The target is a HEPN domain-containing protein from Pyrobaculum.

Target sequence: MPPVHPKWLERHVRHMEEALRGAERGDAQWACYNAYVAVRALLMGLQGYDPYAPLPLLTALPSLVKKVVGNPAEGVLECAYCLERRLHDPDAVKCVKCADVISQALFPASTQWAR

Starting minibinder sequence: SRQENAAKALLAMVKALTARLASLKKLAKKNPGKVDKKKYKKAKKLLKEAKKVAKKVKKDPKPSPKRSARIEKLGNLIDEVHDLQIIVRNKIRA

Every structure and outcome described here was computed, and none was measured.

Trial 1 made the mutations Arg2Ile/Ser68Ile/Glu72Trp/Ile87Trp. The binder's Arg2, in helix 1, had lain against target Ala60 and formed a salt bridge with Glu84. In helix 3, Ser68 had grazed target Leu58, Glu72 had hydrogen-bonded to the target's loop backbone at Leu57 and Leu58, and Ile87 had rested on target Arg14. The variant came out far behind the start in the prediction and could not be placed reliably on the target. Exchanging polar anchors for hydrophobic bulk was a plausible cause.

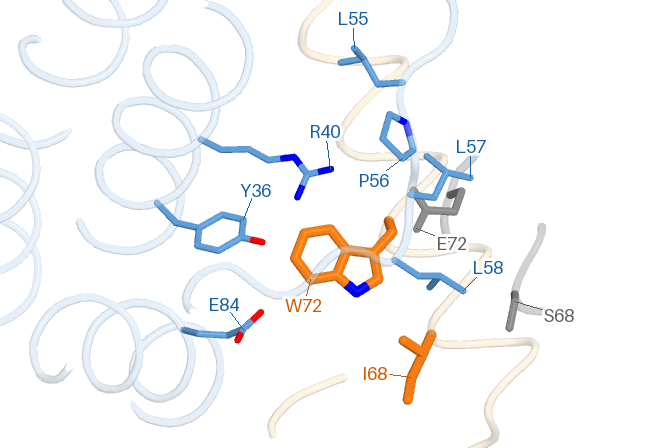
Glu72Trp and Ser68Ile near target Pro56, Leu57 and Leu58, with old side chains in gray, new ones in orange and target residues in blue. Each close-up shows one of several predicted models, with close polar atoms joined by dashes; some don't hold up in repeat predictions, and the text doesn't count them.

Trial 2 applied Asn5Tyr/Met13Tyr/Glu72Tyr/Asn76Leu to the same parent sequence. In helix 1, Asn5 had touched target His88, and Met13 had lain on target Trp30 and Tyr33. The binder's Asn76, like Glu72, had held the target's loop backbone, in its case at Leu55. These mutations were expected to reduce affinity greatly. No dependable binding mode emerged, perhaps because leucine cannot make side-chain hydrogen bonds and the tyrosines needed more room.

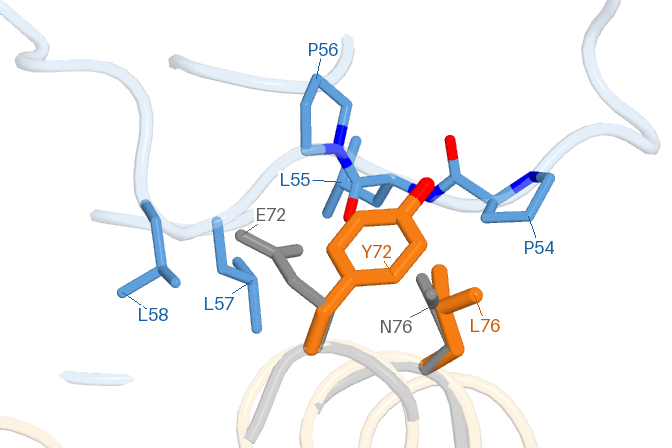
Glu72Tyr and Asn76Leu, overlaid on the parent's pose, beside the target loop from Pro54 to Leu58.

Trial 3 tested Gln3Glu/Ser23Glu/Ile78Val. In helix 1, Gln3 had only brushed target Leu58 and Ser23 had lacked a steady partner, while Ile78 in helix 3 had pressed against target Tyr33. The variant scored far above the start and became the parent sequence. Val78 touched the tyrosine only lightly, and the glutamates added no firm contact. Binder Asn76 now also met target Leu57, while the binder's Ile71 and Glu72 loosened their hold on target Leu58. The smaller valine may have let helix 3 settle differently, but the contacts did not clearly explain so large a gain.

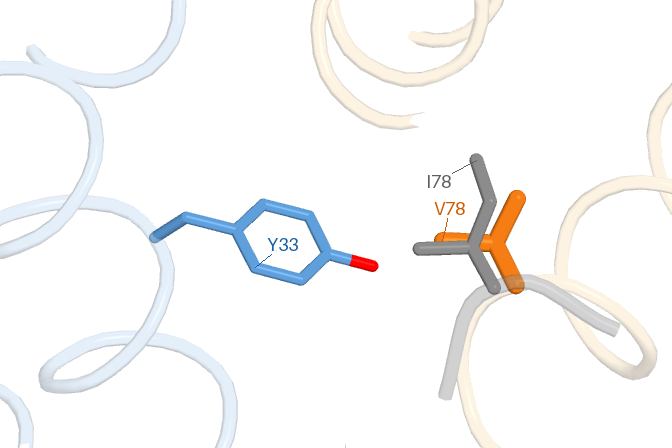
Ile78Val beside target Tyr33.

Trial 4 introduced Leu10Phe/Asn76Ser/Asp83Pro/Ile86Val. The binder's Leu10 had skimmed target Tyr33, and Asn76 had held the target loop. Further along helix 3, Asp83 had paired with target Arg11 and Arg14 and hydrogen-bonded to His15, while Ile86 had leaned on target Arg14 and Glu18. The set was predicted to be very harmful, and the binder's position became uncertain. Proline was a natural suspect, since it removed a complementary charge and tends to break helices.

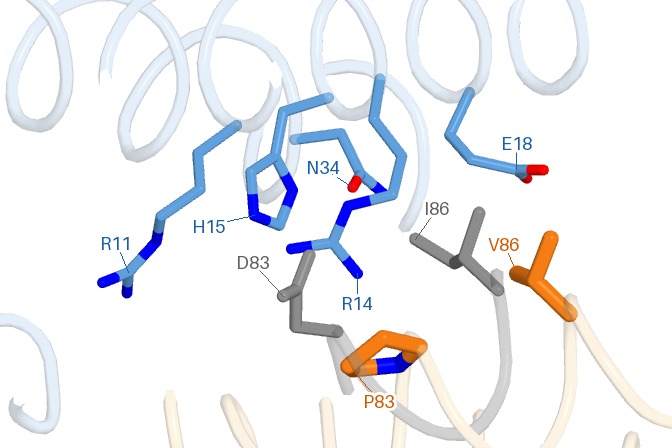
Ile86Val and Asp83Pro with target Arg11, Arg14, His15 and Glu18.

In trial 5, the mutations were Leu17Ile/Val78Ala/Asp79Gln/Asn90Asp. Binder Leu17 had rested on target Trp30, and the others had made glancing contacts: Val78 with target Tyr33, Asp79 with target Val37, and Asn90 with target Arg14 and Arg21. The prediction put this variant far behind the parent sequence. With no trustworthy complex to inspect, the cause stayed open, though poorer packing around the target's aromatic rings was one possibility.

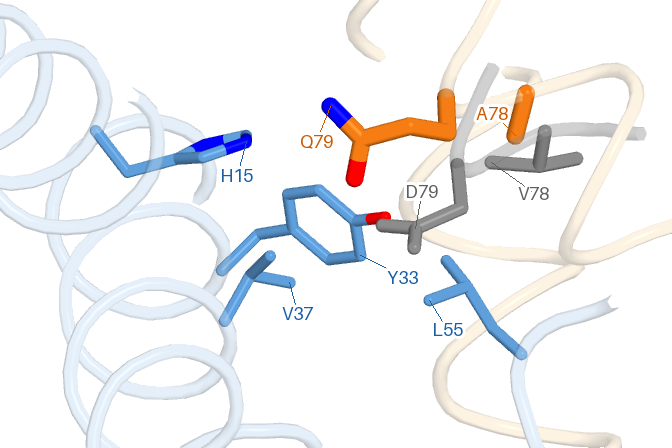
Asp79Gln and Val78Ala near target His15, Tyr33, Val37 and Leu55.

Trial 6 combined Asn5Glu/Asn90Asp/Arg93Thr. Binder Asn5 had sat against target His88, Asn90 had been just within reach of target Arg14 and Arg21, and Arg93 had made no lasting contact. The result scored below the parent sequence. Glu5 made a backbone hydrogen bond with target His88, Asp90 grazed target Arg21, and Thr93 stayed free. Binder Arg89 now lay near the like-charged target Arg21, which may have cost something, as may the lost packing at position 5.

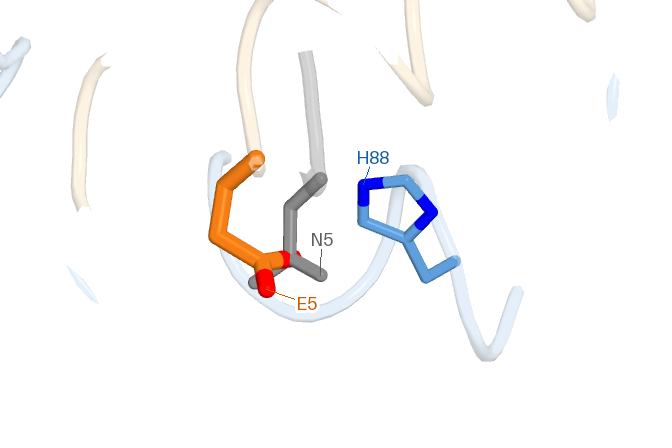
Asn5Glu beside target His88.

Trial 7 altered helix 1 with Arg2Asp/Asn5Glu/Met13Val. Arg2 had paired with target Glu84, Asn5 had touched target His88, and Met13 had covered target Trp30 and Tyr33. A large reduction in affinity was expected, and the modelled docking was unreliable. Aspartate would probably turn the attraction to target Glu84 into repulsion, and valine lacks methionine's reach.

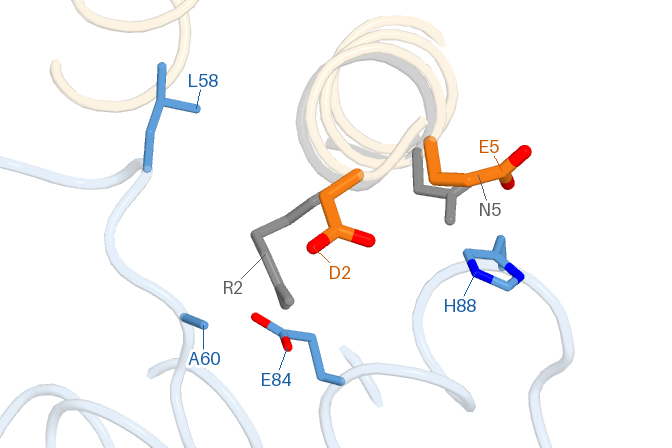
Arg2Asp and Asn5Glu, overlaid on the parent's pose, with target Ala60, Glu84 and His88.

Trial 8 tried Glu3Phe/Arg20Tyr/Gly75Lys. The binder's Glu3 and Gly75 had lightly touched target Leu58 and Leu57, respectively. Arg20, in helix 1, had lain on target Trp30 and formed salt bridges with target Glu18 and Asp27, close to the target's Arg25. This variant scored far below the parent sequence and found no convincing placement. Lysine may have crowded the loop where glycine had left room, although its effect could not be separated from the other changes.

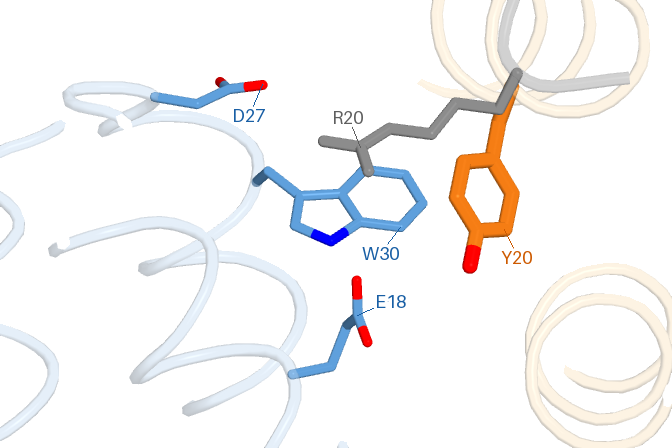
Arg20Tyr, overlaid on the parent's pose, with target Glu18, Asp27 and Trp30.

Trial 9 introduced Asn5Ile/Ala12Asn/Ile71Thr/His82Leu. Asn5 had contacted target His88, Ala12 had brushed target Gln29, and Ile71 had skimmed target Leu58. His82, in helix 3, had sat among target His15, Trp30 and Tyr33 and hydrogen-bonded to Asn34. The variant came out far ahead in the prediction and became the parent sequence. Leu82 nestled against the same target residues, Asn12 made a backbone hydrogen bond with target Gln29, and Ile5 and Thr71 kept their predecessors' contacts. Binder Asp79 gained a salt bridge with target Arg40, and Arg20 settled against target Arg25, although Arg89 approached target Arg21. Leucine may have suited the largely aromatic pocket better than polar histidine, but no mutation was tested alone.

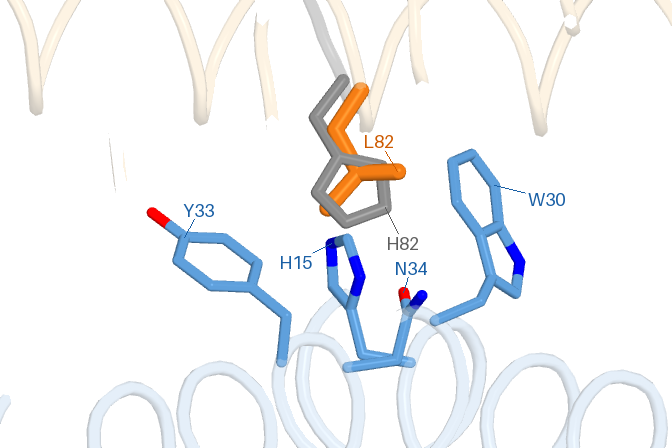
His82Leu among target His15, Trp30, Tyr33 and Asn34.

Trial 10 made the mutations Ile5Glu/Asn12Ala/Met13Ile/Arg89Tyr. Ile5 had rested on target His88, Asn12 had bonded to target Gln29, Met13 had spanned target Trp30 and Tyr33, and Arg89 had paired with target Glu18. Together they were predicted to be harmful. Glu5 still met the histidine, but Ala12 lost the hydrogen bond and Tyr89 had no steady partner. Ile13 touched target Gln29 and Tyr33 and no longer reached Trp30, suggesting that a branched side chain fitted less well than flexible methionine.

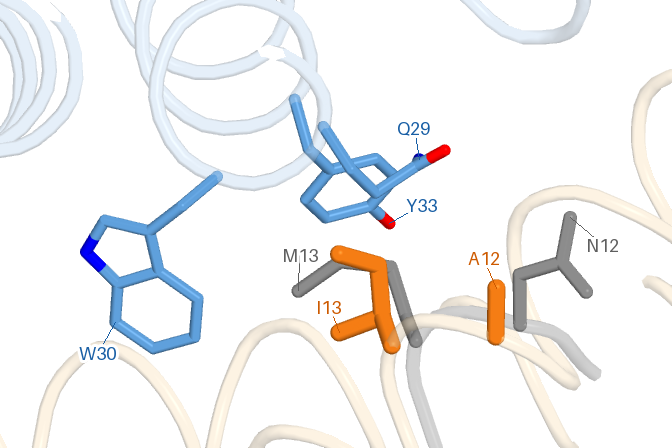
Met13Ile and Asn12Ala with target Gln29, Trp30 and Tyr33.

Trial 11 tested Glu3His/Ile5Tyr/Val78Leu/Leu82Tyr. Glu3 had grazed target Leu58, Ile5 had met target His88, Val78 had by now settled on target Tyr33, and Leu82 had filled the neighbouring pocket. In the prediction, the variant fell far behind the parent sequence. Its position on the target was unresolved, possibly because the larger side chains at binder positions 78 and 82 overfilled a snug site.

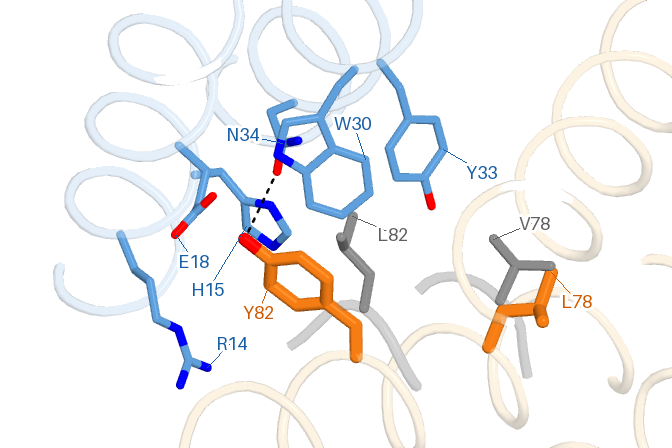
Leu82Tyr and Val78Leu near target His15, Trp30, Tyr33 and Asn34.

Trial 12 brought in Asn12Ala/Met13Ala/Arg20Asp/Gln85Tyr. Asn12 had bonded to target Gln29, and the binder's Met13 and Arg20 had shared target Trp30, with the arginine also bridging to target Glu18 and Asp27. Binder Gln85 had made no regular contact. The combination was expected to reduce affinity sharply, and it gave no credible complex. Alanine probably left the aromatic rings uncovered, while aspartate would have faced acidic target residues.

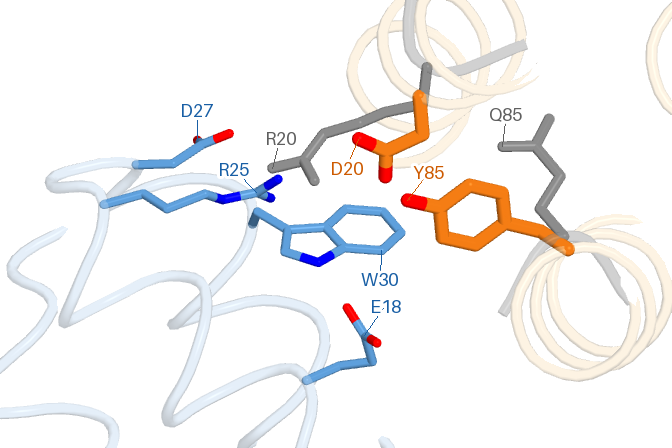
Arg20Asp and Gln85Tyr with target Glu18, Arg25, Asp27 and Trp30.

Trial 13 examined Met13Ile/Asn76Met/Asn90Gln. Met13 had lain across target Trp30 and Tyr33, and Asn90 had brushed target Arg21. Binder Asn76 had touched target Pro54 and Leu57 while hydrogen-bonding to the Leu55 backbone. The variant scored far below the parent sequence. Ile13 again traded target Trp30 for Gln29, Met76 kept only target Pro54, and the binder's Asn12 and Glu72 lost their hydrogen bonds. A new contact between Gln90 and target Arg14 apparently could not offset the weaker hold on the loop and the tryptophan.

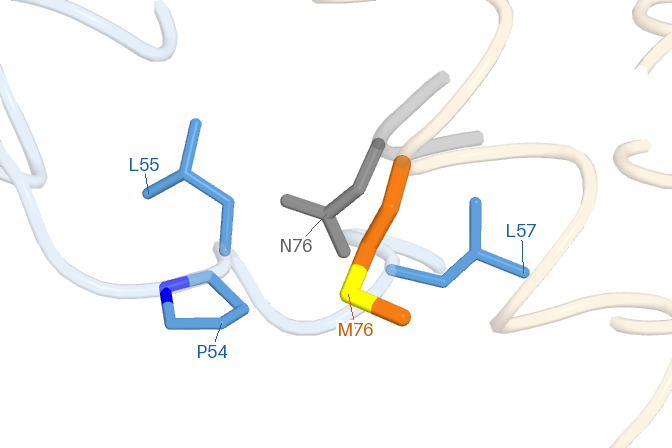
Asn76Met beside target Pro54, Leu55 and Leu57.

In trial 14, the mutations were Leu10Gln/Glu72Arg/Asp79Ser/Arg89Pro. Leu10 had leaned on target Tyr33, and Glu72 had held target Pro56 and the Leu57 backbone. Binder Asp79 had hydrogen-bonded to target Tyr33 and paired with Arg40, while Arg89 had paired with target Glu18. This set was predicted to be severely harmful, leaving no well-defined binding mode. Lost polar contacts and a proline within helix 3 could each have contributed.

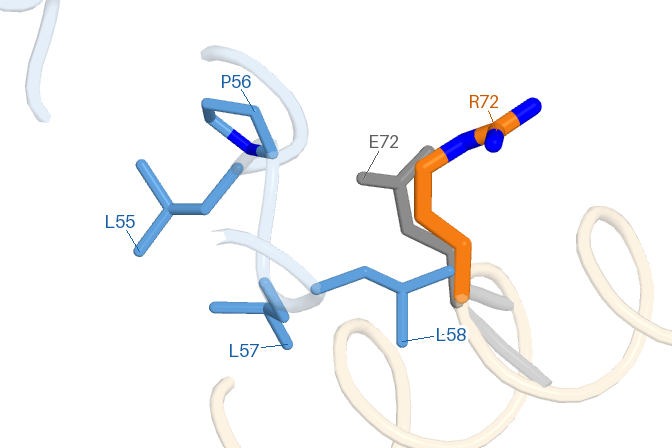
Glu72Arg, overlaid on the parent's pose, beside the target loop from Leu55 to Leu58.

Trial 15 combined Arg20Ala/Asn76Glu/Leu82Ser. Arg20 had bridged to target Glu18 and Asp27, Asn76 had bonded to the target's Leu55 backbone, and Leu82 had occupied the aromatic pocket. The prediction placed the variant far behind the parent sequence. Ala20 retained only target Trp30, Glu76 only target Pro54, and Ser82 scarcely reached target His15 and Tyr33. The binder's Leu10, Asn12 and Glu23 lost interactions too. An underfilled pocket and a loosened loop were likely reasons.

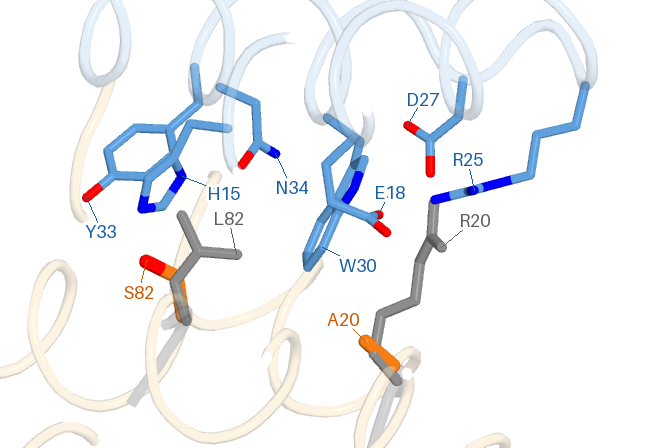
Arg20Ala and Leu82Ser with target His15, Glu18, Asp27, Trp30 and Tyr33.

Trial 16 tested Ile5Asn/Ala6Leu/Arg20His. Ile5 had touched target His88, Ala6 had lacked a steady partner, and Arg20 had rested on target Arg25 and Trp30 alongside its salt bridges. The mutations were predicted to be harmless but no improvement, so the parent sequence was kept. Asn5 still met target His88, and Leu6 grazed target Leu57, Leu58 and Leu87. His20 stayed on target Trp30 without the salt bridges, and binder Asp79 lost its pairing with target Arg40. Those charge pairs may therefore have been dispensable, unless Leu6 or a rearranged contact between binder Asn12 and target Gln29 compensated.

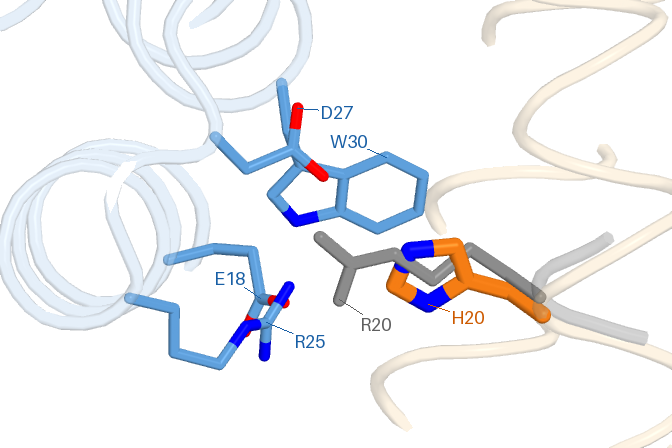
Arg20His with target Glu18, Arg25, Asp27 and Trp30.

The best design was the variant from trial 9, which carried Gln3Glu/Asn5Ile/Ala12Asn/Ser23Glu/Ile71Thr/Ile78Val/His82Leu. It scored far above the start, and its interface was modelled with confidence.

Final sequence: SREEIAAKALLNMVKALTARLAELKKLAKKNPGKVDKKKYKKAKKLLKEAKKVAKKVKKDPKPSPKRSARTEKLGNLVDEVLDLQIIVRNKIRA

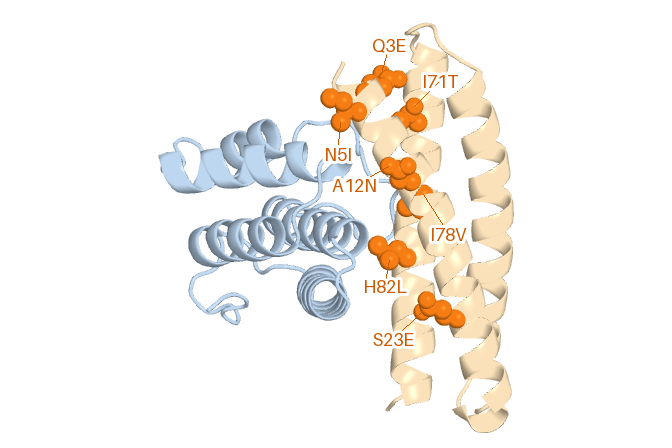
The whole final complex, with the target in pale blue, the binder in pale orange and side chains that differ from the start as orange spheres.

The predictions favored a binder that covered target Trp30 and Tyr33 with well-fitted hydrophobic side chains: Leu10, Met13, Ala16 and Leu17 from helix 1, and Val78 and Leu82 from helix 3. Polar side chains were preferred at the target loop, where the binder's Glu72 and Asn76 hydrogen-bonded to the backbone. Complementary charges surrounded this core, pairing binder Arg2 with target Glu84, Glu23 with target Arg25, Asp79 with target Arg40, Asp83 with target Arg14, and Arg89 with target Glu18. The binder's Ile86 and Ile87 added packing against target Arg14. Binder position 20 accepted arginine or histidine against target Trp30, and position 5 isoleucine or asparagine against target His88, in the combinations tried.

Because mutations always came in groups, the warnings about single positions remain inferences. The predictions disfavored variants that replaced the binder's Met13, put tyrosine or serine at position 82, gave up the loop-binding side chains at 72 and 76, placed aspartate at 2 or 20 opposite acidic target residues, or introduced proline into helix 3.